# Shaping a nanobody against a DUF2147 protein

The target is a DUF2147 domain-containing protein from Alphaproteobacteria. Its site combines strands rich in hydrophobic residues with neighbouring helices and loops.

Target sequence: MTRFLSWAAALGLAALTAAPALAASASPVGSWEVTTGEARYKITACGDNGELCAKLIWLRDDQRTEQNLAVLNKYVVRGAEQTTANEWQGNVLFDGKAYEGRMTLKSTNYMTLKGCSGILCQTYQLTRI

Starting nanobody: EVQLVESGGGLVQPGGSLRLSCTTSTSTYRIYAMGWYRQAPGKQRELVASISRDGSTEYADSMKGRFTISRDNARNTVFLEMNNLTTEDTAVYYCNAKQIGFSFRIVDYWGQGTQVTVSS

The two are predicted to dock like this:
Amino acid sequence: MTRFLSWAAALGLAALTAAPALAASASPVGSWEVTTGEARYKITACGDNGELCAKLIWLRDDQRTEQNLAVLNKYVVRGAEQTTANEWQGNVLFDGKAYEGRMTLKSTNYMTLKGCSGILCQTYQLTRI
Amino acid sequence: EVQLVESGGGLVQPGGSLRLSCTTSTSTYRIYAMGWYRQAPGKQRELVASISRDGSTEYADSMKGRFTISRDNARNTVFLEMNNLTTEDTAVYYCNAKQIGFSFRIVDYWGQGTQVTVSS
């Protein structure tokens, strides 16, 4: 009669607390275009706790100025932490100055990306592409 | 890029008036403020007046009450009405536009400047 130790299957328990990156249809992760058609952003998971980053990834030809090209393929929001069910807030340091960044998911395919330098803010409306 | 064209500078007697205008020849999309700065010889460039997209205004303390900034959104034009001019107002006047770009940093655009000379 074989002595089989019951292996307590605790194997699945430890992995359940990690917050995985959300699917593109349920989260800001993915690629987005400004509703005016001028620029595109890619939003990715970029931390261990569901933080999001936004990168400027494309400029329409008439927006490829020296100033805009200097930030092409660079992060414009880094390490945005979720603050509500549909909002993330992070910061970007640029030229020694910190800028506030906020992502707000309005629907599966519509979001806003807001950046502030002090009290001066700009909001872009984005559609998923 | 934002391009700015100033006009309206010139020679004027003390106590006189001038109207400066600044027109952008490109889209004002994402321009949140336009305004006027001035630079006298050997001096740093200083704010004169600014007007934000929402219509709110800012004036340097020494210009308050004598200068008026206004905007014509249909023509993408900002005006500076300068009254009761003195020789201390002699300077090159620069149009400025402030944009928050796609990286959310503030970028300044400058015109070539227009000379204002107040002389008897």

All structures and outcomes here are computed, and none is measured by experiment. Numbering runs sequentially along each chain, not by an antibody scheme. Substitutions are always in the binder, and each mutant is compared with the parent, the best design so far.

## CDR3 and CDR1

Q: Binder F102 lies against target E38, A39, L56, L59, Q63 and Y124, with a backbone hydrogen bond to Y41. Does F102Y make the binder stick better?

A: No, predicted binding is worse. No reliable pose emerges, but the added hydroxyl may lack room.

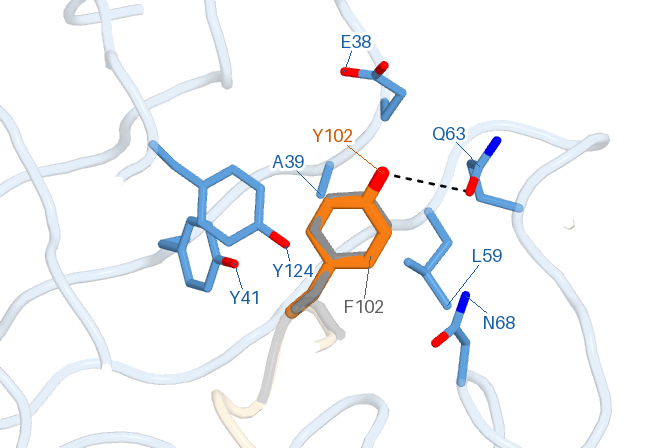
F102Y, with the old side chain gray, the new one orange, and target residues including E38, Y41 and Y124 blue. Throughout, dashed lines are the polar contacts of just the one model drawn; the text counts only contacts that most of the models share.

Q: Binder R30 forms a salt bridge with target E38, hydrogen-bonds to Q63 and touches Y124; binder R105 touches target F94 and Y99. True or false: R30T/R105V would impair recognition?

A: True, predicted recognition suffers, and the pose is uncertain. Losing the salt bridge is a plausible cause, though neither substitution is tested alone.

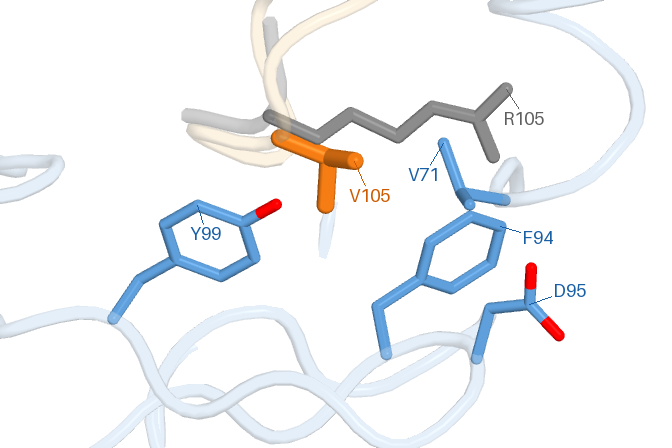
R105V beside target V71, F94, D95 and Y99.

Q: Binder I100 touches target L120, C121 and Q122, and its backbone bonds to Y124. Is I100V enhancing, neutral or detrimental?

A: Enhancing for predicted affinity, so this becomes the parent. Valine keeps Q122 and the backbone bond. Binder R53 gains a hydrogen bond to target Q122 and binder F104 reaches target V92, while binder I106 leaves target S117. The smaller side chain may let the loop settle differently.

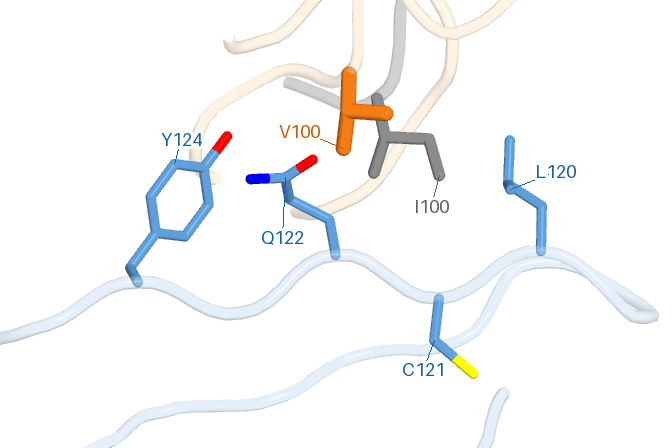
I100V beside target L120, C121, Q122 and Y124.

Q: Binder V100 holds target Q122 and Y124, while binder F104 rests on target V92, L113, K114, G115, Q122 and Y124. Is V100T/F104L a gain or a loss?

A: A large predicted loss, with no dependable pose. Added polarity at 100, removal of the ring at 104, or both may weaken hydrophobic packing.

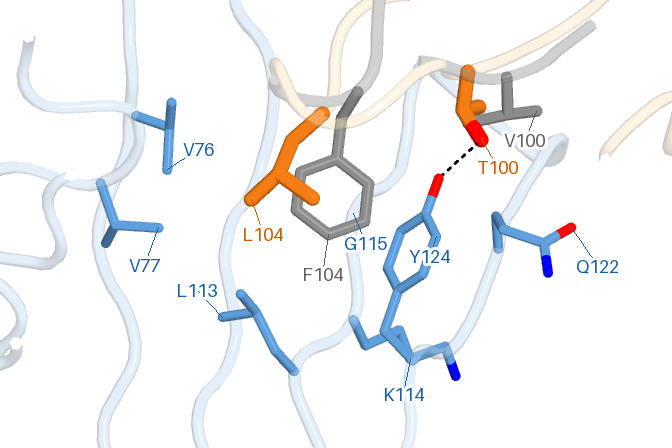
V100T/F104L among target V76, L113, Q122 and Y124.

Q: Binder Y29 hydrogen-bonds to target T36 and E38, and binder R30 and F102 retain their starting contacts around target E38. Does Y29F/R30F/F102S help or hurt?

A: It hurts predicted binding greatly, and the binder cannot be placed reliably. Removing a hydroxyl, a charge and a large ring together leaves the cause unresolved.

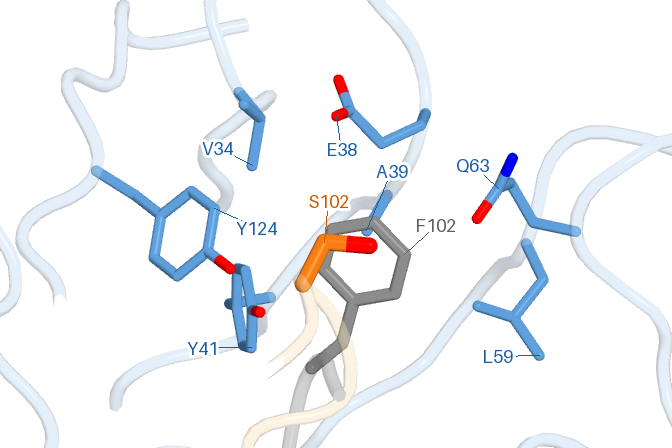
F102S beside target E38, A39, Y41 and Y124.

Q: Binder Y32 touches target L120, binder G101 bonds through its backbone to target Y124, and binder F102 sits between target A39, L59 and their neighbours. Does Y32N/G101L/F102P make the binder stick better?

A: Yes, predicted binding improves greatly, and this becomes the parent. N32 hydrogen-bonds to the target C121 backbone, L101 reaches target Q67 and N68, and P102 touches target A39 and Y124. The backbone bonds at 101 and 102 survive. Binder S52 and S56 now meet target I119, and binder K98 meets target L120, while binder Y29 loses its hydrogen bonds. Proline may stiffen the loop as leucine adds surface, but the credit belongs to the trio.

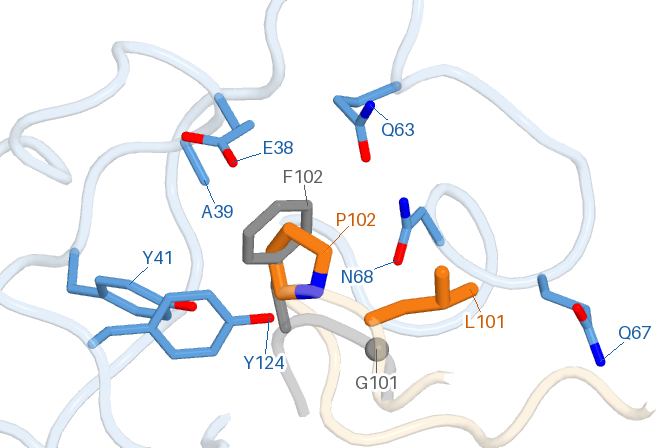
G101L/F102P beside target A39, Y41, Q67, N68 and Y124.

## CDR3 beside target Q67 and D95

Q: Binder R105 now lies against target Q67, V71 and D95. True or false: R105K would impair recognition?

A: False; predicted recognition stays about level, and the parent stands. Lysine, also long and positive, touches the same residues.

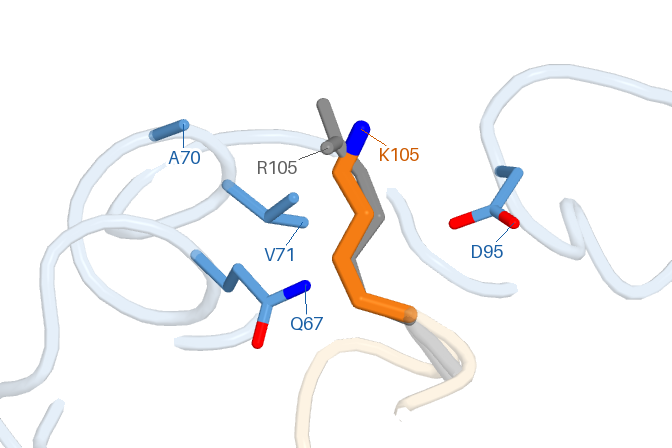
R105K beside target Q67, V71 and D95.

Q: R105Q removes the charge from that same contact. Is it enhancing, neutral or detrimental?

A: Neutral in the prediction, and not adopted. Glutamine keeps target Q67 and V71 but leaves D95, suggesting that a positive charge adds little here.

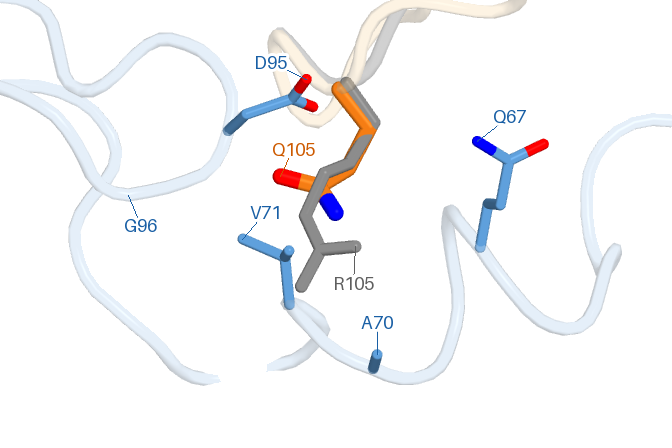
R105Q beside target Q67, V71 and D95.

## CDR2 and the far end of CDR3

Q: Binder R53 hydrogen-bonds to target Q122. Is R53Y a gain or a loss?

A: Seemingly neither; predicted binding is a wash, so R53 stays. Tyrosine finds no lasting contact, but the binder V100 backbone gains a bond to target Q122, which may compensate.

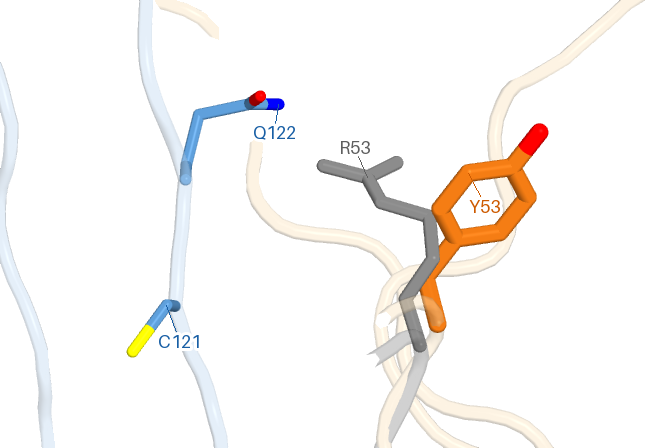
R53Y near target C121 and Q122.

Q: Binder S52 rests against target I119. Does S52L help or hurt?

A: It hurts predicted binding. Leucine still touches I119, but binder S56 loses it, and binder V100 and F104 leave target F94. Despite new contacts elsewhere, including binder R105 with F94, the bulk may nudge the binder out of position.

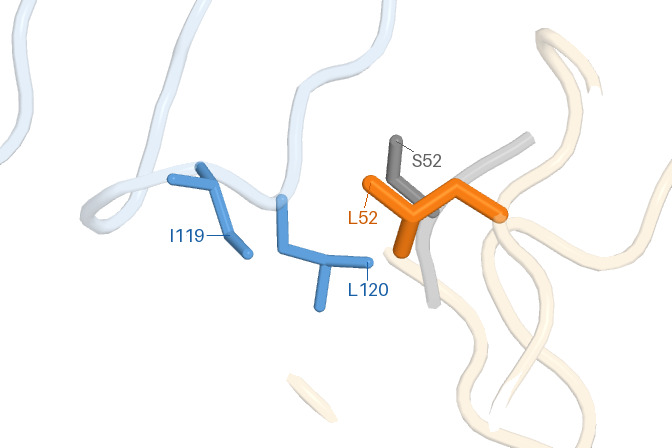
S52L beside target I119 and L120.

Q: Binder I106 touches target F94, D95 and L120, with a backbone bond to D95. Does I106Y make the binder stick better?

A: No, predicted binding stays roughly where it was, and I106 remains. Tyrosine keeps only L120, and binder R105 leaves target D95. The contacts do not explain why these losses cost so little.

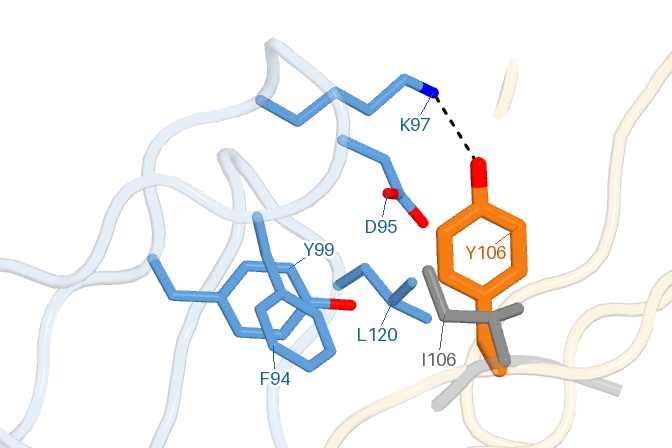
I106Y near target F94, D95 and L120.

Q: Binder S52 touches target I119, and binder R53 bonds to target Q122. Binder F104 nests among target V76, V92, F94, L113 and Y124, pairing backbones with D95. True or false: S52D/R53K/F104Y would impair recognition?

A: True, predicted recognition falls sharply. D52 still touches I119, K53 only grazes target C121 and Q122, and Y104 trades packing against L113 for hydrogen bonds to the target L113 and Q122 backbones. Stripping water from a carboxylate or hydroxyl in these greasy surroundings may cost more than the bonds repay.

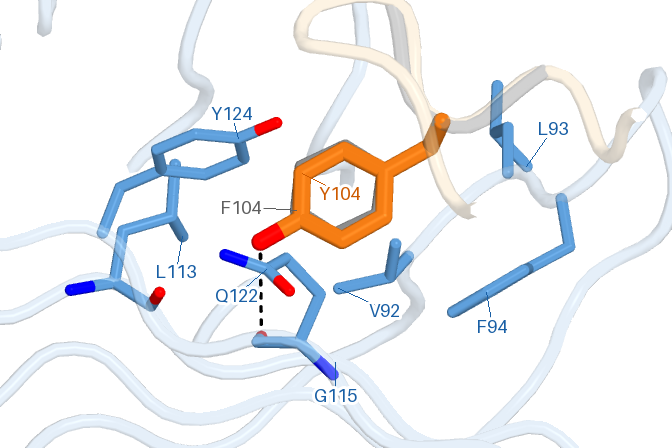
F104Y among target V92, F94, L113, Q122 and Y124.

## The target's helical edge and the loop at I119

Q: Binder S103 touches target N68 and V71, bonding to N68 through both side chain and backbone. Is S103E enhancing, neutral or detrimental?

A: Strongly detrimental to predicted affinity. No trustworthy pose results; a long, charged side chain probably cannot fit where serine does.

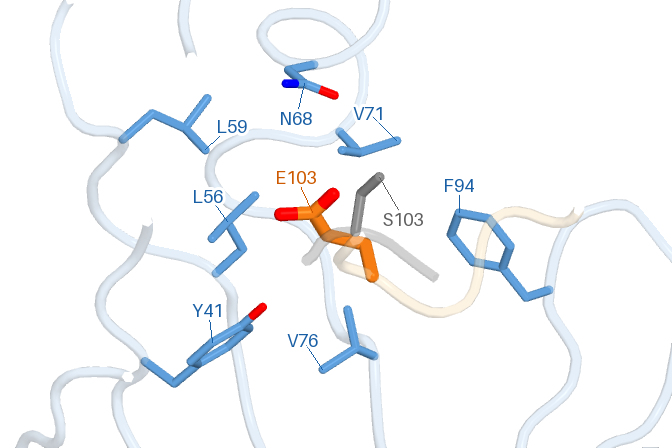
S103E among target L56, L59, N68 and V71.

Q: Binder A33 only brushes target L120, while binder R105 contacts target Q67, V71 and D95. Is A33L/R105S a gain or a loss?

A: A predicted gain, and the pair is carried forward. L33 covers target I119 and L120, while S105 hardly reaches arginine's former partners. The added hydrophobic contact is a plausible reason, although neither substitution is isolated.

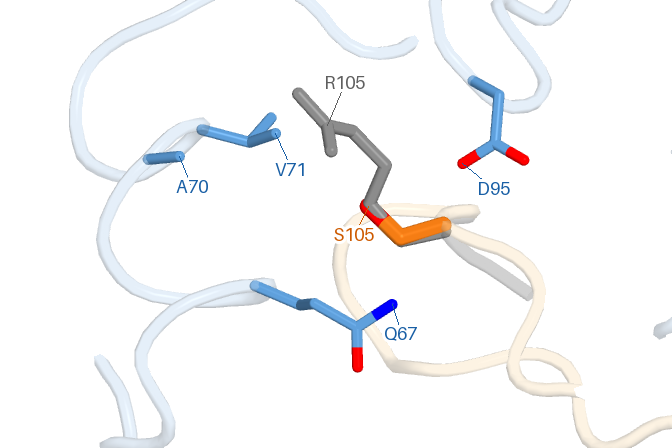
R105S near target Q67, V71 and D95.

Q: Binder N32 bonds to the target C121 backbone, and binder S103 to target N68. Does N32R/S103N help or hurt?

A: It hurts predicted binding badly. R32 keeps C121 and adds target L120 and Q122, but N103 retains only target V71. Binder S52, R53 and F104 lose their respective links to target I119, Q122 and D95. Crowding at 103 would agree with S103E, though arginine may contribute.

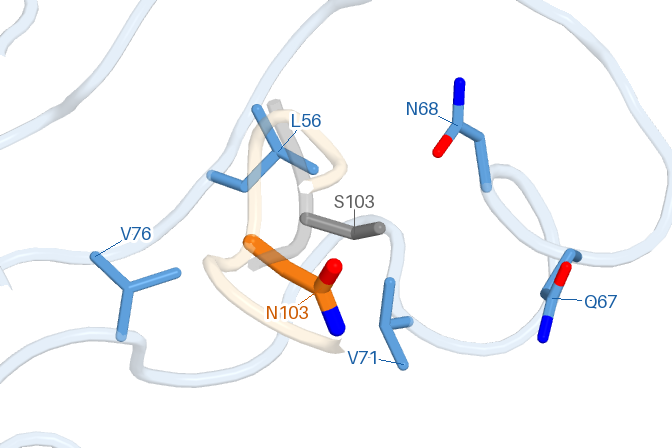
S103N beside target Q67, N68 and V71.

## CDR2 and the middle of CDR3

Q: Binder R53 bonds to target Q122, and binder V100 touches target F94, L120 and Q122. Does R53L/V100Y make the binder stick better?

A: No, predicted binding is far worse. L53 has no stable partner. Y100 bonds to the target S117 and L120 backbones but leaves F94, and binder F104 and I106 lose their backbone bonds to target D95. Since R53Y is tolerated, the likelier cause is the large ring at 100 displacing CDR3.

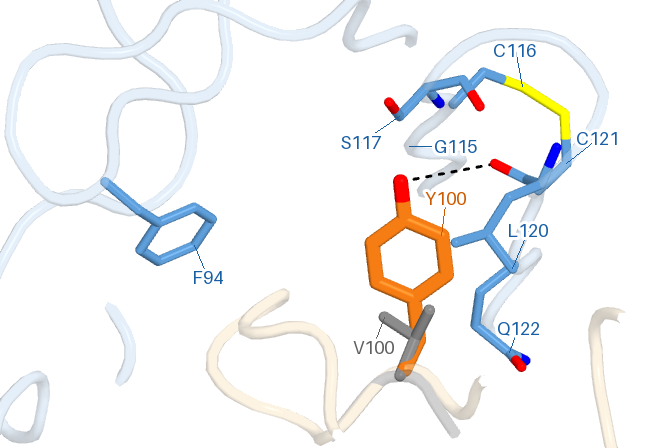
V100Y among target F94, S117, L120 and Q122.

Q: Binder E58 skims target I119, and binder P102 touches target A39, with a backbone bond to Y41. True or false: E58M/P102L would impair recognition?

A: True, predicted recognition is much poorer. M58 settles against I119, and L102 adds target Q63 and Y124, but binder L101 and S103 lose, respectively, their packing and hydrogen bonds with target N68. Proline may hold the loop shape those neighbours need, though a role for methionine cannot be excluded.

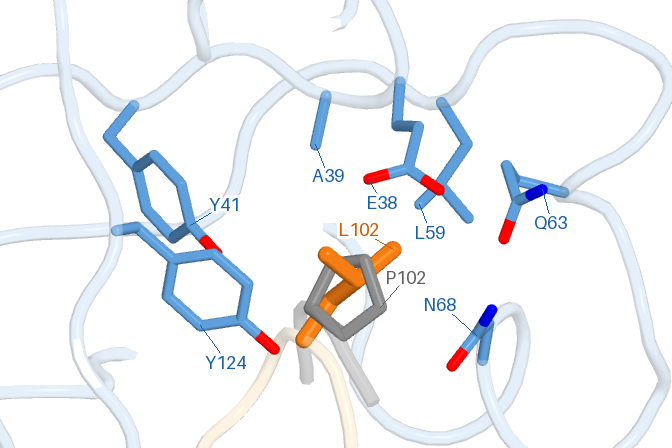
P102L beside target A39, Y41, Q63, N68 and Y124.

## The whole interface

The best design carries Y32N/A33L/I100V/G101L/F102P/R105S. It is predicted to bind far better than the start, with a confidently modelled interface.

Final sequence: EVQLVESGGGLVQPGGSLRLSCTTSTSTYRINLMGWYRQAPGKQRELVASISRDGSTEYADSMKGRFTISRDNARNTVFLEMNNLTTEDTAVYYCNAKQVLPSFSIVDYWGQGTQVTVSS

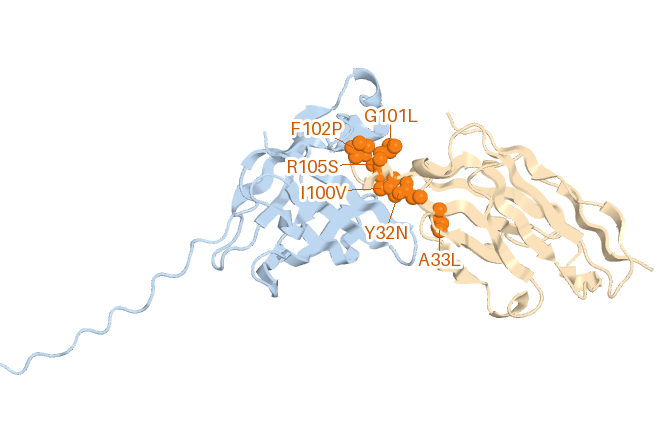
The final complex, with the target pale blue, the binder pale orange and side chains that differ from the start as orange spheres.

The predictions favor an interface carried by binder positions 100 to 104. They prefer a compact valine at 100, leucine and proline at 101 and 102, a small serine at 103 bonding to target N68, and phenylalanine at 104 in the hydrophobic patch around target V92 and L113. Backbone bonds to target Y41, Y124 and D95 accompany this arrangement. Alongside it, they favor asparagine at binder 32 for the target C121 backbone, leucine at 33 over target I119 and L120, and a small residue at 52. Several of these preferences rest on combined substitutions.

Binder positions 53, 105 and 106 tolerate some change. The predictions argue against bulk or negative charge at 52 and 103 and, less directly, against a large ring at 100 or replacing P102 or F104. Extra contacts appear to be a poor trade when they disturb the seating of CDR3.